Side-chain substitutions in a nanobody against a Micrococcaceae thioesterase family protein

The target is a thioesterase family protein from Micrococcaceae, with the sequence: MSPTEVPEHAFTCELQVRWSDQDVNEHVNNSRILTLTEEARVQATKAWTGVVPDARVVRALNVSFEHPIHYGPALIAHVWISRIGTSSFTFSHTLSQDGVRCAYIEATVVTIDPETKQSRPLSDQLRAALVPQLAAESVTGPGN

The starting nanobody, numbered sequentially along its chain rather than by an antibody scheme, is: EVQLVESGGGLVQAGGSLRLSCVASGITFTRHPYAWYRQPPGNERDWVATIYGSGTVLADSVKGRFTVSRDNAKNTLYLQMNSLEPEDTATYYCWDQRNPIWGQGTLVTVSS

All structures and binding outcomes here are computer predictions, not measurements.

The first mutant, P33A/V57W, is expected to enhance affinity over the starting nanobody. In CDR1, alanine rests against target P132, as proline did. In CDR2, valine reached only target A128, whereas tryptophan also covers V131. The wider nonpolar contact may outweigh the loss of a hydrogen bond from binder R98 to the backbone of target P132, though neither substitution can be credited separately. Both are carried forward in the current lead.

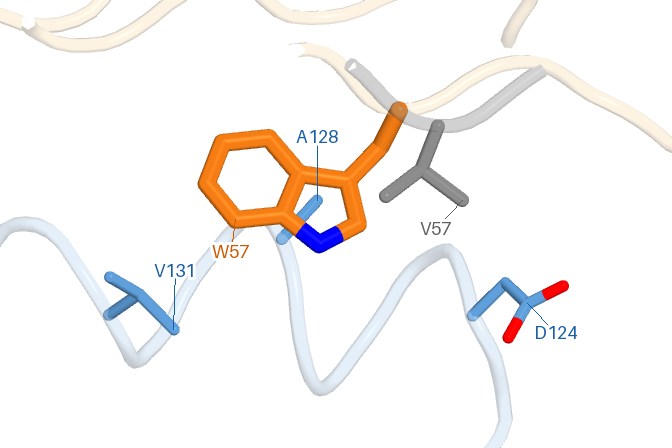
V57W is shown with the old side chain in gray, the new one in orange, and target D124, A128 and V131 in blue. In every panel, a dashed line is a polar contact in that particular model; the description keeps to bonds found in a majority of the models.

W57R is expected to reduce affinity sharply relative to this lead. The tryptophan lies across target A128 and V131, and with arginine no reliable binding arrangement emerges. A flexible, charged side chain is probably a poor replacement for a broad ring on this nonpolar stretch of helix.

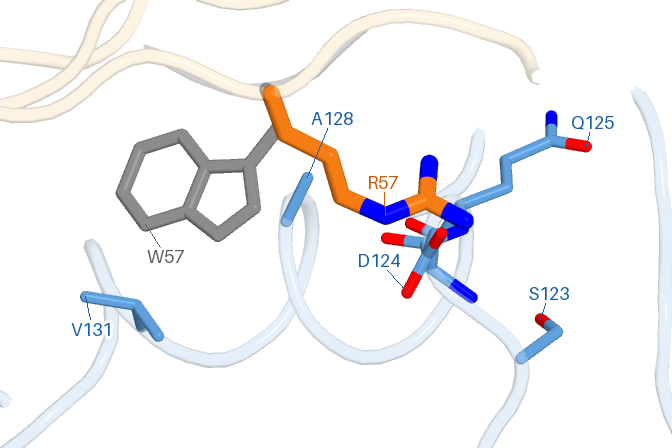
W57R is overlaid on the lead's pose near target D124, Q125, A128 and V131.

In CDR3, W95M is also expected to reduce affinity greatly. The lead's W95 sits against target W48 and G50, while the mutant cannot be placed on the target with confidence. Methionine is still hydrophobic, which suggests that shape matters here: glycine leaves the target backbone accessible, and a flat indole ring can cover it more fully than a thin chain.

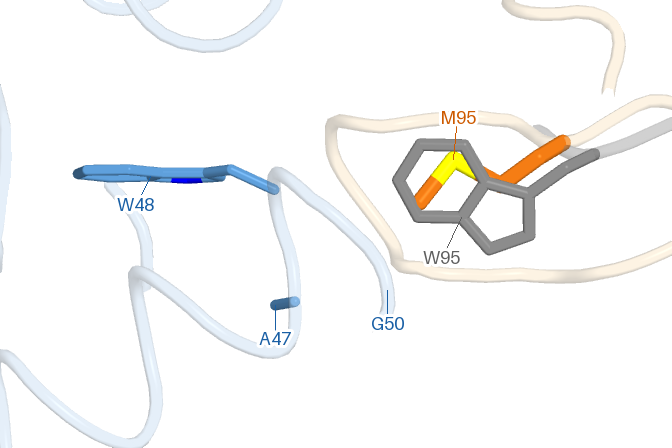
W95M is shown with target A47, W48 and G50.

A large reduction in affinity is expected from Q97S. In the current lead, this CDR3 glutamine only grazes target P132 and Q133, so its contacts do not explain why the mutant lacks a dependable pose. In the starting design, however, it lay against target W48 and hydrogen-bonded to the backbone of A129. Serine may be too short for such interactions.

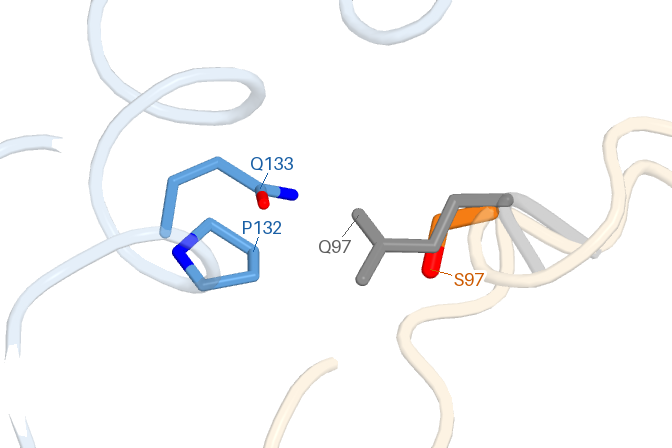
Q97S is superimposed on the lead's pose beside target P132 and Q133.

The double mutant Y52I/W57G is expected to reduce affinity severely. In the lead, these two CDR2 rings cover adjoining parts of the target, Y52 on V131 and P132, and W57 on A128 and V131. Without them, the nanobody's placement is uncertain. Lost packing is a likely cause, but the share of each substitution is unknown.

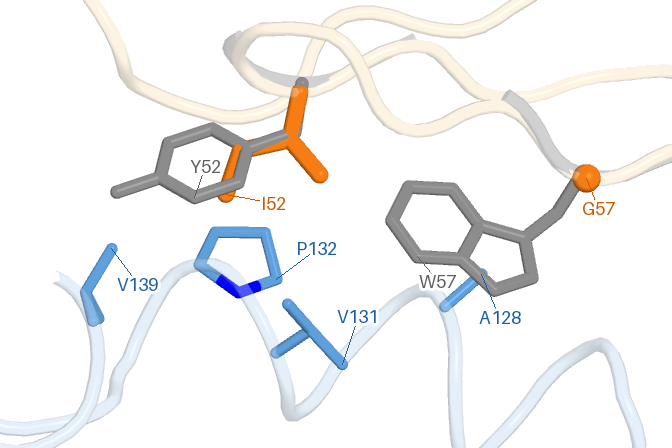
Y52I/W57G is laid over the lead's pose with target A128, V131, P132 and V139.

Combining substitutions in CDR2 and CDR3, T50V/P100L is expected to reduce affinity by a wide margin. Binder T50 normally contacts target A128, and binder P100 contacts target A47; the mutant gives no trustworthy complex for comparison. Valine replaces the threonine hydroxyl with a methyl group, while leucine adds bulk and frees the backbone from the proline ring. Either could be responsible.

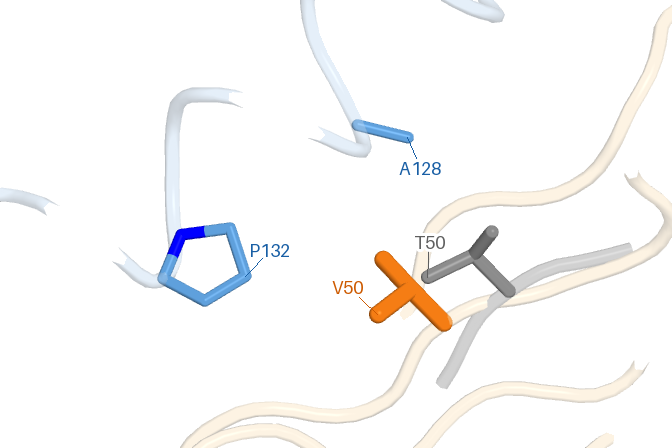
The T50V substitution of this pair is shown near target A128 and P132.

Y52H, made alone, is expected to reduce affinity strongly. Tyrosine's contact with target V131 and P132 gives way to an unresolved binding mode. Aromatic rings often stack well against proline, but the smaller, more polar ring of histidine apparently cannot stand in for tyrosine.

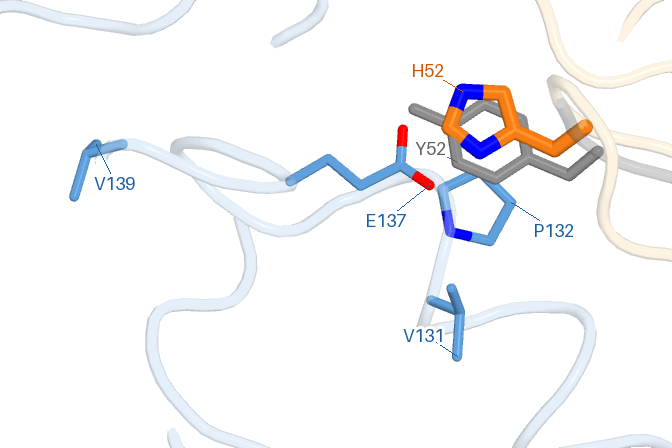
Y52H is shown among target V131, P132, E137 and V139.

With Y52N, a steep reduction in affinity is again expected. Asparagine can form hydrogen bonds, but offers little nonpolar surface to target V131 and P132, and no convincing pose is found. This suggests that tyrosine supplies more than a polar group.

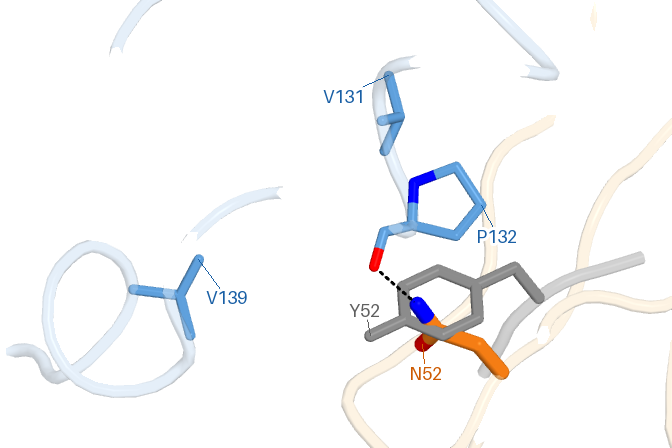
Y52N appears beside target V131, P132 and V139.

The mutant Y52E is likewise expected to reduce affinity greatly. It has no well-defined position on the target. In the lead's arrangement, glutamate would remove the ring from target V131 and P132 and bring a charge to their hydrocarbon side chains, where shedding water would probably be costly.

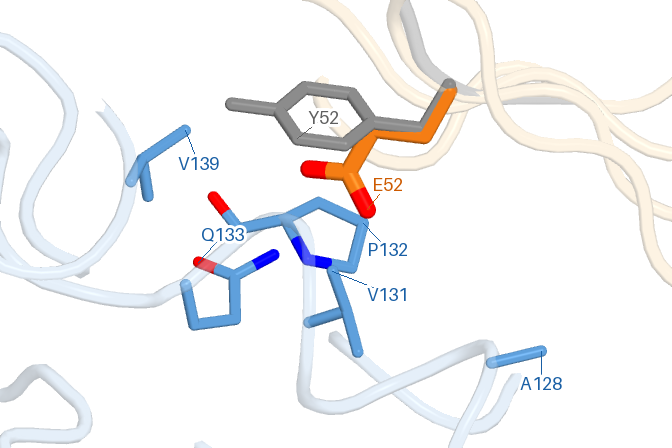
Y52E is overlaid on the lead's pose near target V131, P132, Q133 and V139.

For T50V/L58K, the expectation is a large reduction in affinity. In the lead's CDR2, T50 rests on target A128 and L58 only brushes target D124. Lysine could in principle pair with that aspartate, but no reliable complex supports this. Two unfavorable mutants now share T50V, which casts suspicion on it without isolating its effect.

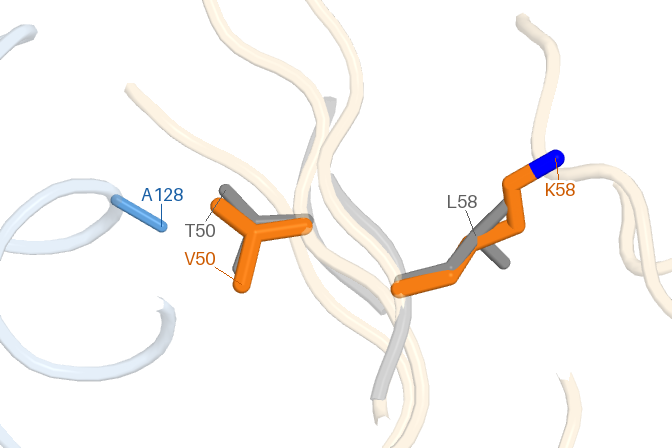
T50V/L58K is superimposed on the lead's pose with target A128.

Y52I/P100L is expected to reduce affinity drastically. It alters the binder's contacts with target V131 and P132 at one position and with target A47 at the other, leaving the pose in doubt. Branched isoleucine lacks tyrosine's flat face, so the result fits the other replacements of binder Y52, although P100L may contribute.

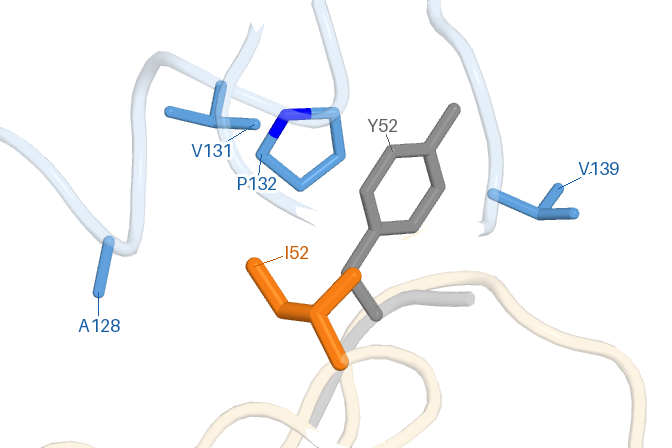
The Y52I substitution of this pair is shown with target A128, V131, P132 and V139.

A major reduction in affinity is expected for the single substitution T50D. Threonine fits against the methyl group of target A128, whereas the aspartate mutant cannot be positioned reliably. The two side chains are similar in size, so the penalty may come from burying a charge or from losing threonine's particular shape and hydroxyl group.

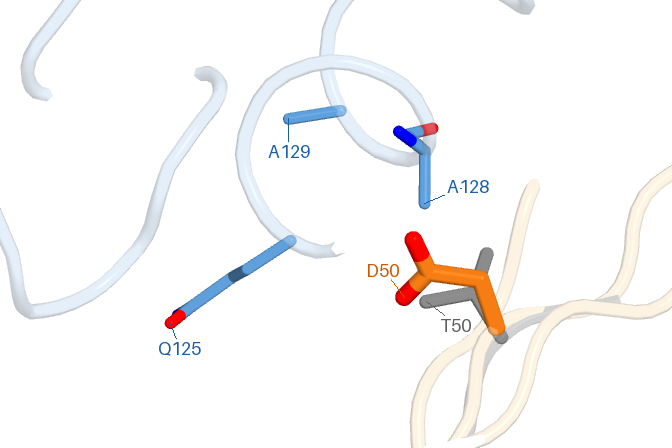
T50D is laid over the lead's pose near target Q125, A128 and A129.

P100R is expected to leave affinity about the same. Arginine keeps proline's contact with target A47 and extends to target F11. This CDR3 position evidently accepts a long, charged side chain, but an extra contact need not bring a net gain. The current lead remains P33A/V57W.

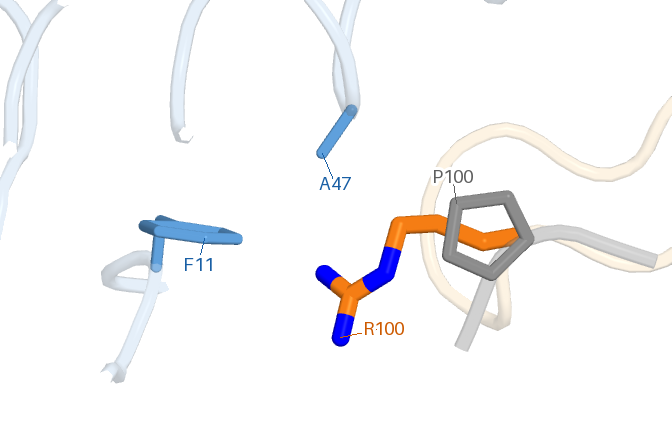
P100R is shown with target F11 and A47.

The pair Y52L/P100A is expected to reduce affinity sharply. No dependable pose replaces that of the lead, where Y52 meets target V131 and P132 and P100 meets target A47. Since arginine can replace the proline, loss of the tyrosine ring is the likelier cause, though the pair does not establish this.

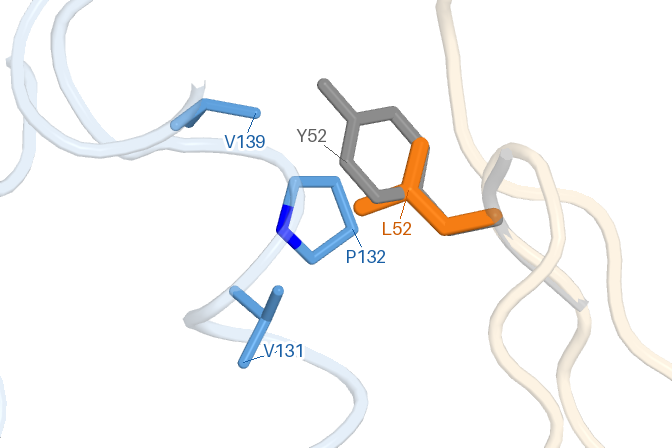
The Y52L substitution is overlaid on the lead's pose beside target V131, P132 and V139.

Affinity is expected to be greatly reduced by L58P/W95V. Valine is much smaller than the tryptophan that covers target W48 and G50. Binder L58 makes only a glancing contact with target D124, but proline there could distort the backbone. Either change might account for the mutant's uncertain placement.

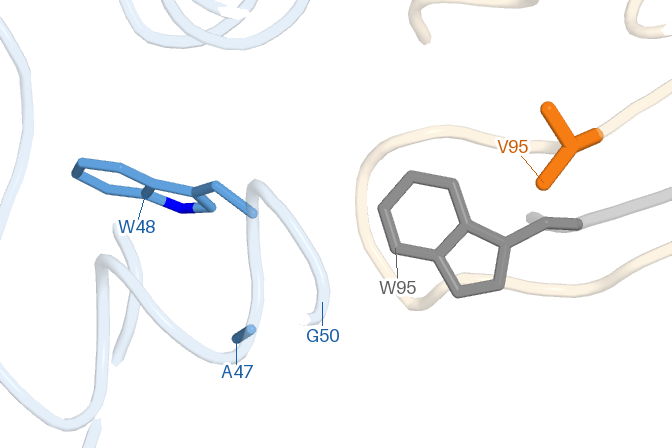
The W95V substitution of this pair appears with target A47, W48 and G50.

P100Q is expected to enhance affinity. Glutamine lies against target A47 just as proline did, so the contacts do not explain the gain. It may relax the CDR3 backbone without introducing arginine's charge and bulk. The substitution is kept, making P33A/V57W/P100Q the current lead.

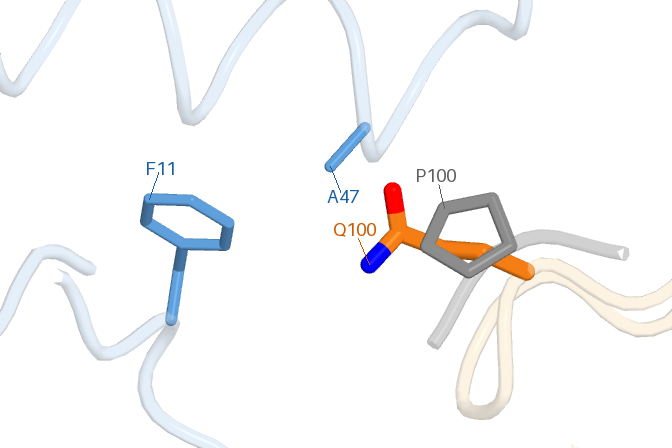
P100Q is shown with target F11 and A47.

Against this lead, Y52H/L58G is expected to reduce affinity severely. The tyrosine on target V131 and P132 and the leucine at the edge of target D124 are both replaced, and no clear binding mode remains. Y52H alone was very unfavorable in the previous lead and may suffice here, so little can be inferred about the glycine.

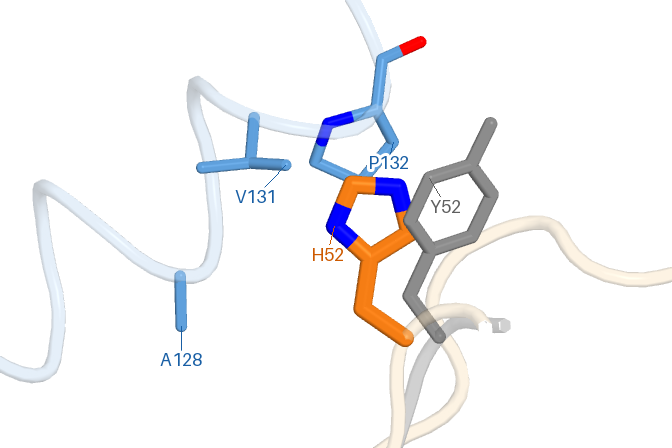
The Y52H substitution is superimposed on the lead's pose near target A128, V131 and P132.

The CDR2 substitution G55L is expected to enhance affinity. Glycine had no consistent contact with the target, while leucine just reaches target V131. It may extend the nonpolar patch formed by binder Y52 and W57, although so light a contact hardly explains the gain in full. G55L is carried forward.

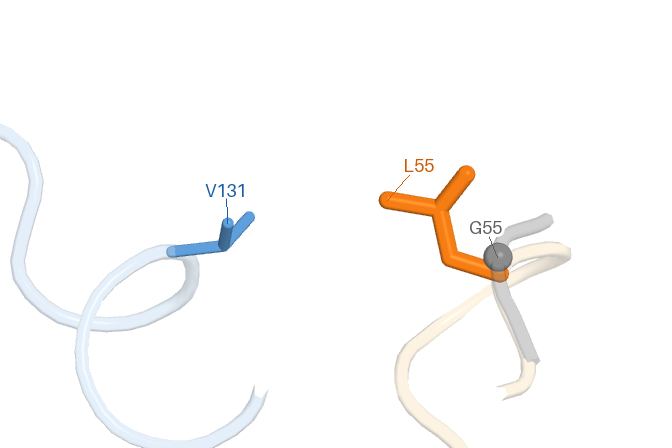
G55L is shown beside target V131.

The best design overall is P33A/G55L/V57W/P100Q. Together these substitutions are expected to enhance affinity greatly over the starting nanobody, with moderate confidence in the modelled interface. Its sequence is: EVQLVESGGGLVQAGGSLRLSCVASGITFTRHAYAWYRQPPGNERDWVATIYGSLTWLADSVKGRFTVSRDNAKNTLYLQMNSLEPEDTATYYCWDQRNQIWGQGTLVTVSS

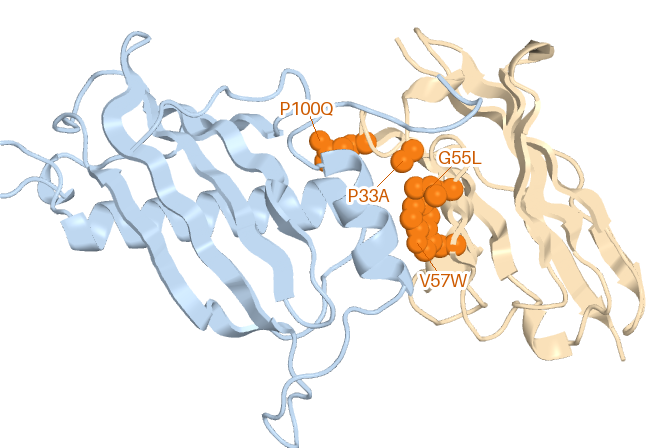
The whole final complex is shown with the target in pale blue, the binder in pale orange, and the side chains changed by P33A/G55L/V57W/P100Q as orange spheres.

The predictions favor a binder that covers the helical patch of target A128, V131 and P132 with large aromatic side chains. Tryptophan at binder position 57 spans A128 and V131, and tyrosine at 52 covers V131 and P132, also reaching target V139 in the best design. Around these rings, the favored binder residues are a small, uncharged threonine at 50 and a leucine at 55. Alanine at 33 fits against target P132, though its own contribution is unknown.

In CDR3, the predictions favor the broad ring of W95, which in the best design lies on target T49 and G50, and the long amide of Q97, which hydrogen-bonds to target Q133 and the backbone of W48 and A129. Binder position 100, against target A47, is more tolerant, with glutamine preferred over proline or arginine. The framework adds modelled contacts that no mutant tests: binder Y37 hydrogen-bonds to the backbone of target T49, binder W47 rests on target D124 and Q125, and binder K63 forms a salt bridge with D124, which also has the like charge of binder D60 nearby.

The predictions argue against smaller or more polar replacements for binder Y52, aspartate at 50, arginine at 57, methionine at 95 and serine at 97. T50V, W57G, W95V, aliphatic residues at 52, leucine or alanine at 100, and changes at 58 appear only in unfavorable pairs, so they call for caution without being individually ruled out.